# Designing a minibinder for a DUF1987 domain-containing protein

The target is a DUF1987 domain-containing protein from a Bacteroidota bacterium.

Target sequence: MENLIIASTLKSPGVNFNTNGDLLISGKSIPEDSNNYYKPLFVWLEEFRKTSPPAVNLTLKLEYMNTSSVRIILKFLQNLVAMSKENVKLKITWVYDFDDDDICEQGEIIQESIKYPIEMVEHRA

Starting binder sequence: QEEEEEEIKEEAKRFRHYIQLMIVIILDKIEQFFEAKRKAAEAKDEEEREELEEEAEELLQEIIASAKRMLERFRDFVRRLRREMKEEERRQ

The two are predicted to dock like this:
């Protein structure tokens, strides 16, 4: 299987999923059809799961998410949490800009919802 | 005066983001609740059925707790708006 690399746009995030287990989603997520945009990420993750990876490190650097993106990101995170129960070491990092309490709070709420630790990391310029 | 108005706008934006996120989370838990109930109705093993019913009850309690937190946040925001309106009246 190959890495998944999708360039960011003004309306959709960038994706960099490496077969070594380092996964990144970054940018603004307001795609016109969120299901269609995110489908490759779910397909890639299922194929990756079948390789029995020892670890997965997901970093989320999201500037904004529309409602449909939030729902889909939650489902993606739930799939990762399920993988962690299959002897996969999972780390999730939520990056927010300096002084952006709104994005930080959104990460904290998502953490509570998925019942899995998310490391909150402040990005300083 | 201008700084306070900008603070209210930012609080309203943050409030809107909070409500939107909580609604998504609650709807997801409701979906999980009905899935657990459907699986319980199809369960062949009594122990499996009881586990699924317990899962459904736990999800229901989480939905209720989430709704209560959302209501509290809404009440806090309304109190903030009322306080700002009273301060505006006193300045005039």
């Amino acid at each position: 299987m190959e890495n998944l690399i999708i360039a960011s746009t003004l309306k959709s995030p960038g994706v960099n999923f490496n077969t070594n287990g380092d996964l990144l989603i970054s940018g603004k997520s307001i795609p016109e059809d969120s299901n269609n945009y995110y489908k490759p990420l779910f397909v890639w993750l299922e194929e990756f799961r079948k390789t029995s990876p020892p670890a997965v490190n997901l970093t989320l650097k999201l500037e904004y998410m529309n409602t449909s993106s939030v729902r889909i990101i939650l489902k993606f995170l739930q799939n990762l949490v399920a993988m962690s129960k299959e002897n996969v070491k999972l780390k999730i990092t939520w990056v927010y800009d300096f002084d952006d309490d709104d994005i930080c709070e959104q990460g904290e709420i998502i953490q509570e919802s998925i019942k899995y630790p998310i490391e909150m990391v402040e990005h300083r310029a | 005066q201008e700084e306070e108005e900008e603070e209210i706008k930012e609080e309203a934006k943050r409030f809107r983001h909070y409500i939107q996120l909580m609604i998504v989370i609650i709807l997801d838990k409701i979906e999980q609740f009905f899935e657990a109930k459907r699986k319980a109705a199809e369960a062949k093993d009594e122990e499996e059925r009881e586990e699924l019913e317990e899962e459904a009850e736990e999800l229901l309690q989480e939905i209720i707790a989430s709704a209560k937190r959302m209501l509290e946040r809404f009440r806090d925001f309304v109190r903030r708006l009322r306080r700002e309106m009273k301060e505006e009246e006193r300045r005039q």

All structures and changes in binding described here come from computation rather than measurement.

## 1. Y18H

With the starting design as the baseline, is predicted binding preserved, improved or reduced by Y18H in the binder's first helix?

Result: Greatly reduced. Tyrosine rests against target I109. Histidine still reaches I109, touches target E105 and hydrogen-bonds to target D102, but binder R14 loses its salt bridge to E105. The new contacts may come at the expense of existing ones.

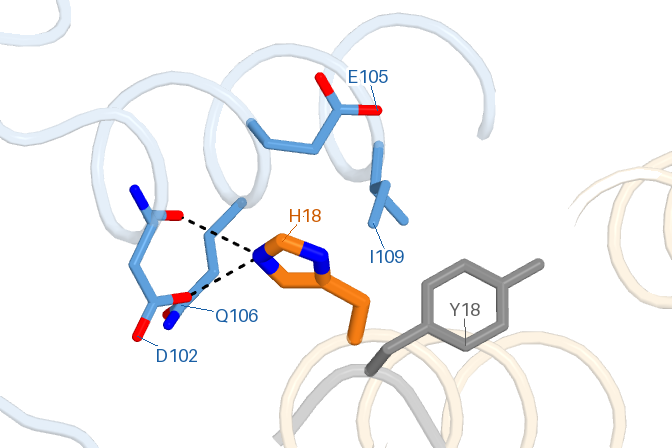
Y18H near target D102, E105 and I109, with the old side chain gray, the new one orange and target residues blue. Each close-up shows one of several predicted models, with close polar atoms joined by dashes; the description keeps to bonds found in a majority of the models.

## 2. D28P

Should D28P, farther along the first helix, be avoided?

Result: Yes, predicted binding drops sharply. Aspartate hydrogen-bonds to target Q78, whereas the proline variant cannot be placed reliably on the target. Proline lacks the backbone NH that a helix needs, so it probably distorts this one.

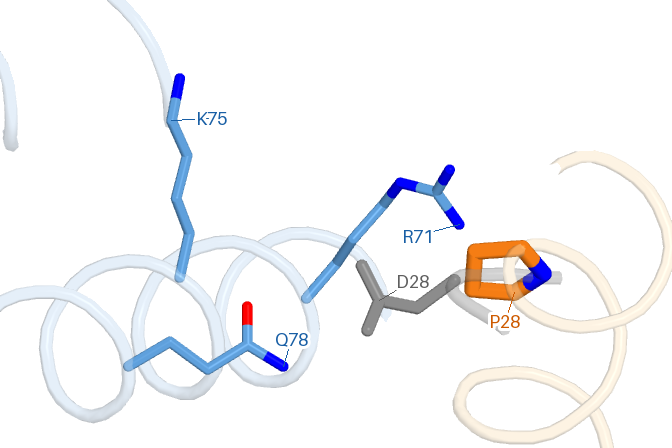
D28P with target R71, K75 and Q78.

## 3. L21F

You need a binder predicted to be at least as good as the baseline. Does L21F, in the first helix, clear that bar?

Result: Yes, and surpasses it. Leucine lies against target Q106 and I109. Phenylalanine keeps these contacts and extends to target V70 and I110, suggesting that its larger ring fills this hydrophobic patch better. This variant becomes the baseline.

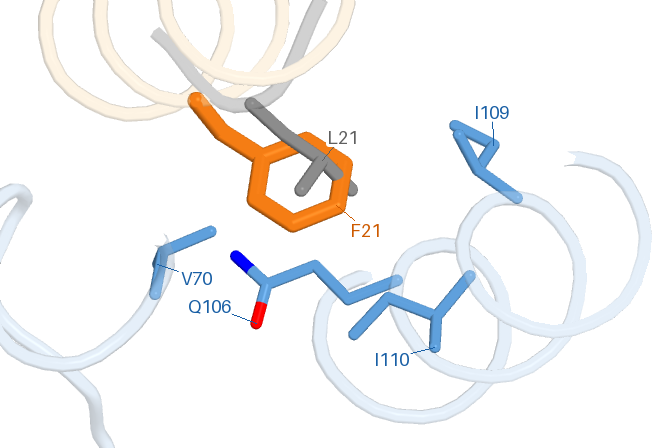
L21F with target V70, Q106, I109 and I110.

## 4. F21L + M22N + K29R + Q32D

Which way does predicted binding move with F21L + M22N + K29R + Q32D, all in the first helix?

Result: Steeply downward, with no dependable model of the complex. The variant gives up the favorable ring and makes position 22 polar where methionine meets target I109. Binder K29 and Q32 only graze target S113 and Q78, so the hydrophobic losses are likelier causes.

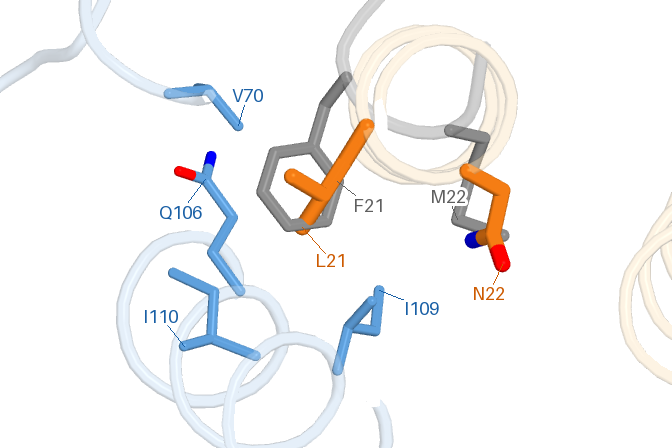
F21L + M22N with target V70, Q106, I109 and I110.

## 5. D28N

Does D28N preserve, improve or reduce predicted binding?

Result: It roughly preserves it, and the baseline stays. Asparagine loses the hydrogen bond to target Q78 but still sits against target L74. It resembles aspartate in size, so shape may matter more here than charge.

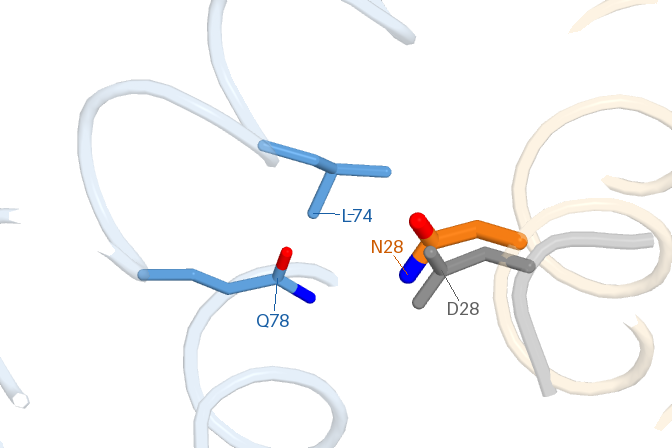
D28N with target L74 and Q78.

## 6. R14Y + V24T + E62F + R69H

Should you avoid R14Y + V24T + E62F + R69H, which alters both binder helices?

Result: Yes, predicted binding falls heavily. Binder R14, E62 and R69 lose their salt bridges to target D102, K115 and E112, respectively. Threonine 24 keeps valine's contacts with target V70 and R71, but not T67. The lost charge pairs are a plausible cause, though no substitution is tested alone.

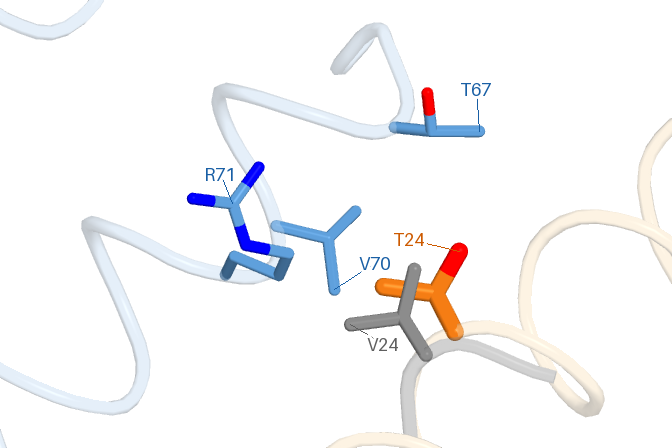
V24T with target T67, V70 and R71.

## 7. R14Y + H17F + Q20V + M22K

Is R14Y + H17F + Q20V + M22K, in the first helix, predicted to be at least as good as the baseline?

Result: No, it falls far short, and where it would sit is uncertain. Tyrosine cannot form a salt bridge with target D102, nor can phenylalanine supply histidine's hydrogen bond to target Y64. Valine replaces a glutamine touching target T67, and lysine puts a charge where methionine meets target I109. Any of these could contribute.

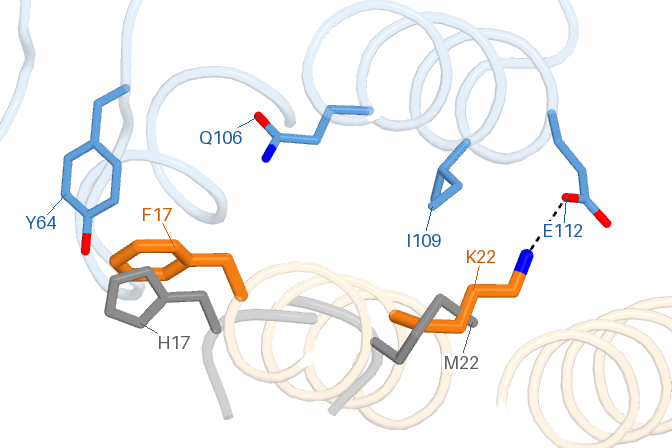
H17F + M22K with target Y64, Q106, I109 and E112.

## 8. R14Y + F21E + D28A + K29M

In which direction does R14Y + F21E + D28A + K29M move predicted binding?

Result: Far downward, with no trustworthy placement on the target. F21E is the chief suspect, since burying a charge among target V70, I109 and I110 would be costly. However, the variant also removes the side chains that bond to target D102 and Q78.

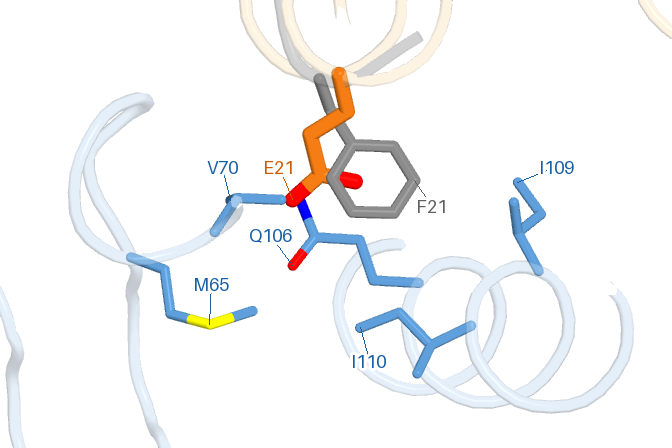
F21E with target V70, I109 and I110, the variant overlaid on the baseline's position.

## 9. H17V + M22L + D28H + R69L

Is predicted binding preserved, improved or reduced following H17V + M22L + D28H + R69L?

Result: Severely reduced. Histidine 28 maintains the contacts with target L74 and Q78, but valine 17 and leucine 22 only brush target Y64 and I109. Leucine 69 gives up the salt bridge to target E112. These losses together may explain the drop.

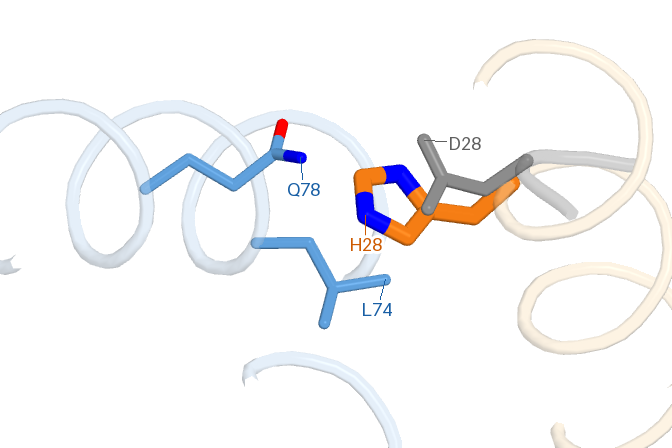
D28H with target L74 and Q78.

## 10. H17V + Y18N + M22F + R69Y

Is H17V + Y18N + M22F + R69Y a combination to avoid?

Result: Yes, predicted binding is much weaker. Asparagine 18 and tyrosine 69 gain hydrogen bonds to target D102 and E105, and phenylalanine 22 still meets target I109. These apparently cannot offset the losses, which include the hydrogen bond to target Y64 and the salt bridge to target E112.

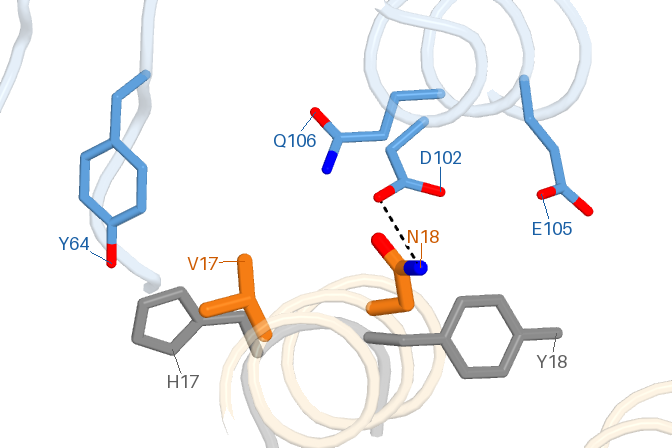
H17V + Y18N with target Y64, D102 and E105.

## 11. E62K

Does E62K, in the binder's second helix, at least match the baseline's predicted binding?

Result: No, it misses by a wide margin. Glutamate forms a salt bridge with target K115, while lysine sets a positive charge beside it. Turning attraction into repulsion is the likely cause.

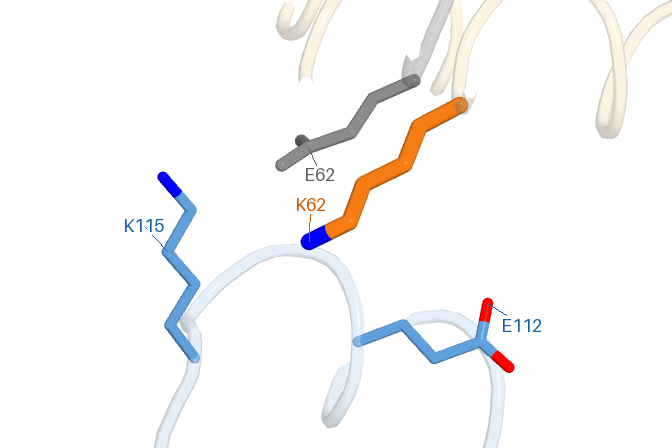
E62K with target E112 and K115.

## 12. D28E

Where does predicted binding go with D28E?

Result: Downward. The longer glutamate leaves target L74 and Q78 and only skims target R71. Since D28N also loses the Q78 bond without harm, the poorer fit against L74 seems the better explanation.

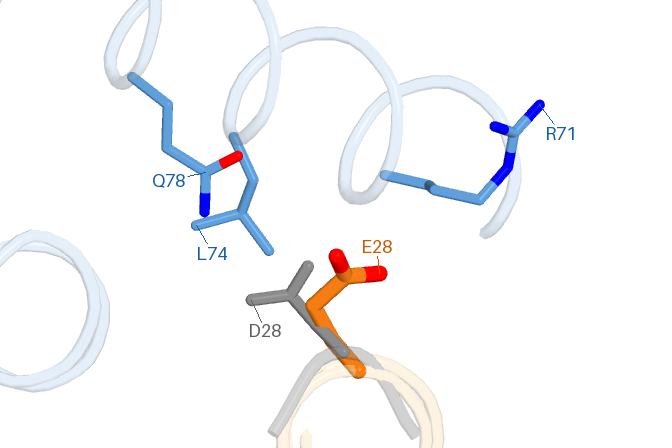
D28E with target R71, L74 and Q78.

## 13. K13Q

Does K13Q, in the first helix, preserve, improve or reduce predicted binding?

Result: Binding is predicted to stay about level, and the baseline is unchanged. Neither side chain makes lasting contact with the target, which probably explains the tolerance.

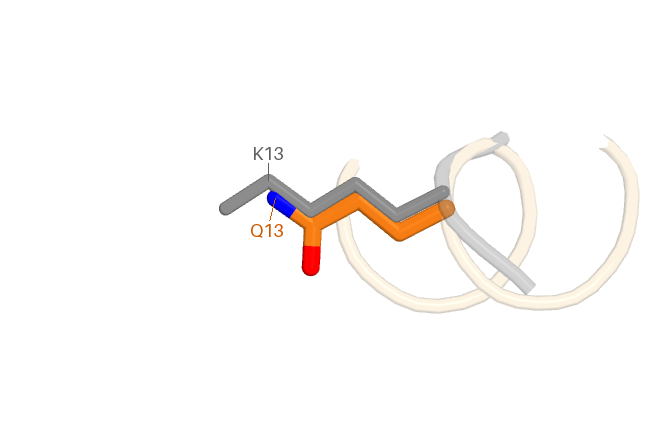
K13Q, with no target residue near enough to draw.

## 14. Q20E + V24G + I25V + D28N

Should Q20E + V24G + I25V + D28N, all in the first helix, be avoided?

Result: No, it boosts predicted binding and becomes the baseline. Where glutamine rests on target T67, glutamate 20 bonds to T67 through its backbone and hydrogen-bonds to target Y64, a bond that binder H17 gives up. Glycine 24 has only faint contact where valine meets target T67, V70 and R71. Valine 25 keeps target L74 but loses I109. Asparagine 28 touches L74 and hydrogen-bonds to target Q78 and the R71 backbone.

Binder F21, I23 and L27 newly reach target M65, T67 and R71, so the smaller side chains may let the helix settle closer. D28N alone is neutral, and no single substitution can take the credit.

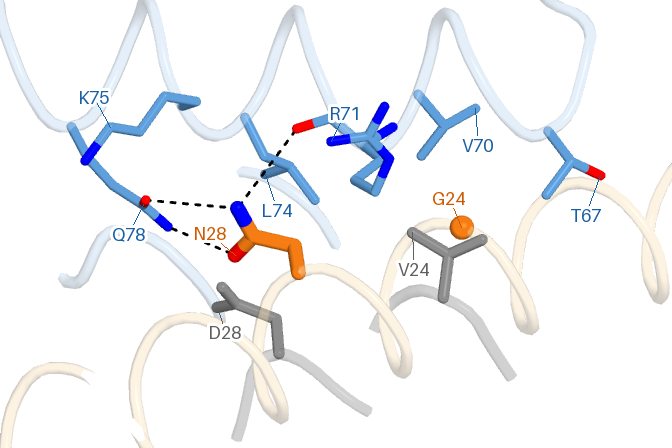
D28N + V24G with target T67, V70, R71, L74 and Q78.

## 15. V25S + E58D + E62Q + R69E

You want to equal or beat the new baseline. Is V25S + E58D + E62Q + R69E predicted to do so?

Result: No, it falls short. Serine 25 has only marginal contact with target L74. In the second helix, aspartate 58 takes over the salt bridge to target K115 from position 62. Glutamate 69 loses the bridge to target E112 and lies near target E105, where like charges probably repel.

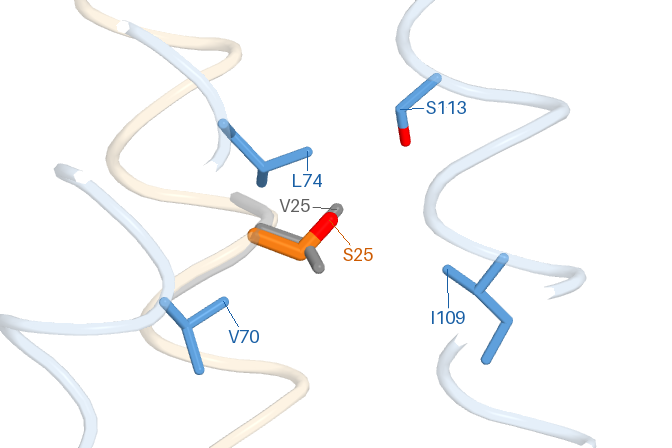
V25S with target V70, L74, I109 and S113.

## 16. Y18L + F21L + K29R + E58A

Which way does Y18L + F21L + K29R + E58A shift predicted binding?

Result: Downward. Leucine 21 keeps most of the ring's contacts but loses target M65, and binder M22, E31 and Q32 lose target I109, R71 and Q78. The other substituted positions have little contact before or after. F21L is a likely contributor, given the earlier gain from L21F.

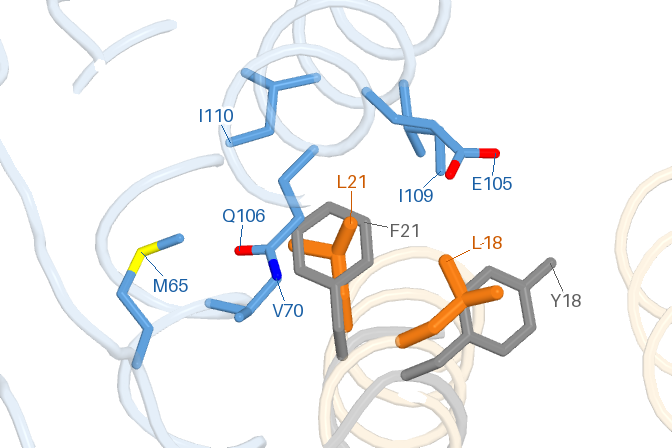
F21L + Y18L with target M65, V70, E105 and I109.

## What this target wants from a binder

The best design is variant 14, which carries Q20E + L21F + V24G + I25V + D28N. It is predicted to bind better than the starting design, and its interface is modelled with confidence.

Final binder sequence: QEEEEEEIKEEAKRFRHYIEFMIGVILNKIEQFFEAKRKAAEAKDEEEREELEEEAEELLQEIIASAKRMLERFRDFVRRLRREMKEEERRQ

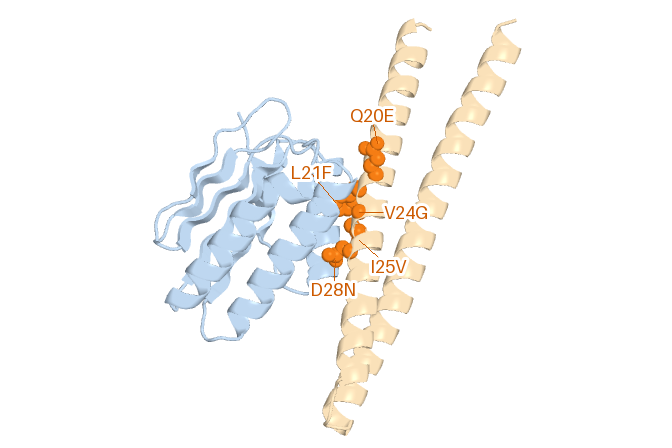
The final complex, with the target pale blue, the binder pale orange and the side chains that differ from the start as orange spheres.

The predictions favor a hydrophobic center on the binder's first helix: aromatic F21 against target M65, V70, I109 and I110, flanked by M22 on I109 and V25 on L74. Position 28 suits a short polar side chain, aspartate or asparagine, near target L74 and Q78. Binder H17 and E20 engage target Y64, although E20, G24 and V25 have support only as part of a combination.

Around this center, the predictions favor opposite charges. Binder R14, R69 and R73 pair with target D102, E112 and E105, while binder E31 and E62 pair with target R71 and K115.

They argue against lysine at binder position 62, proline or glutamate at 28, and histidine at 18. Less certainly, because the evidence comes from combinations, they also disfavor polar or charged side chains at 21 and 22 and the loss of arginine at 14 or 69.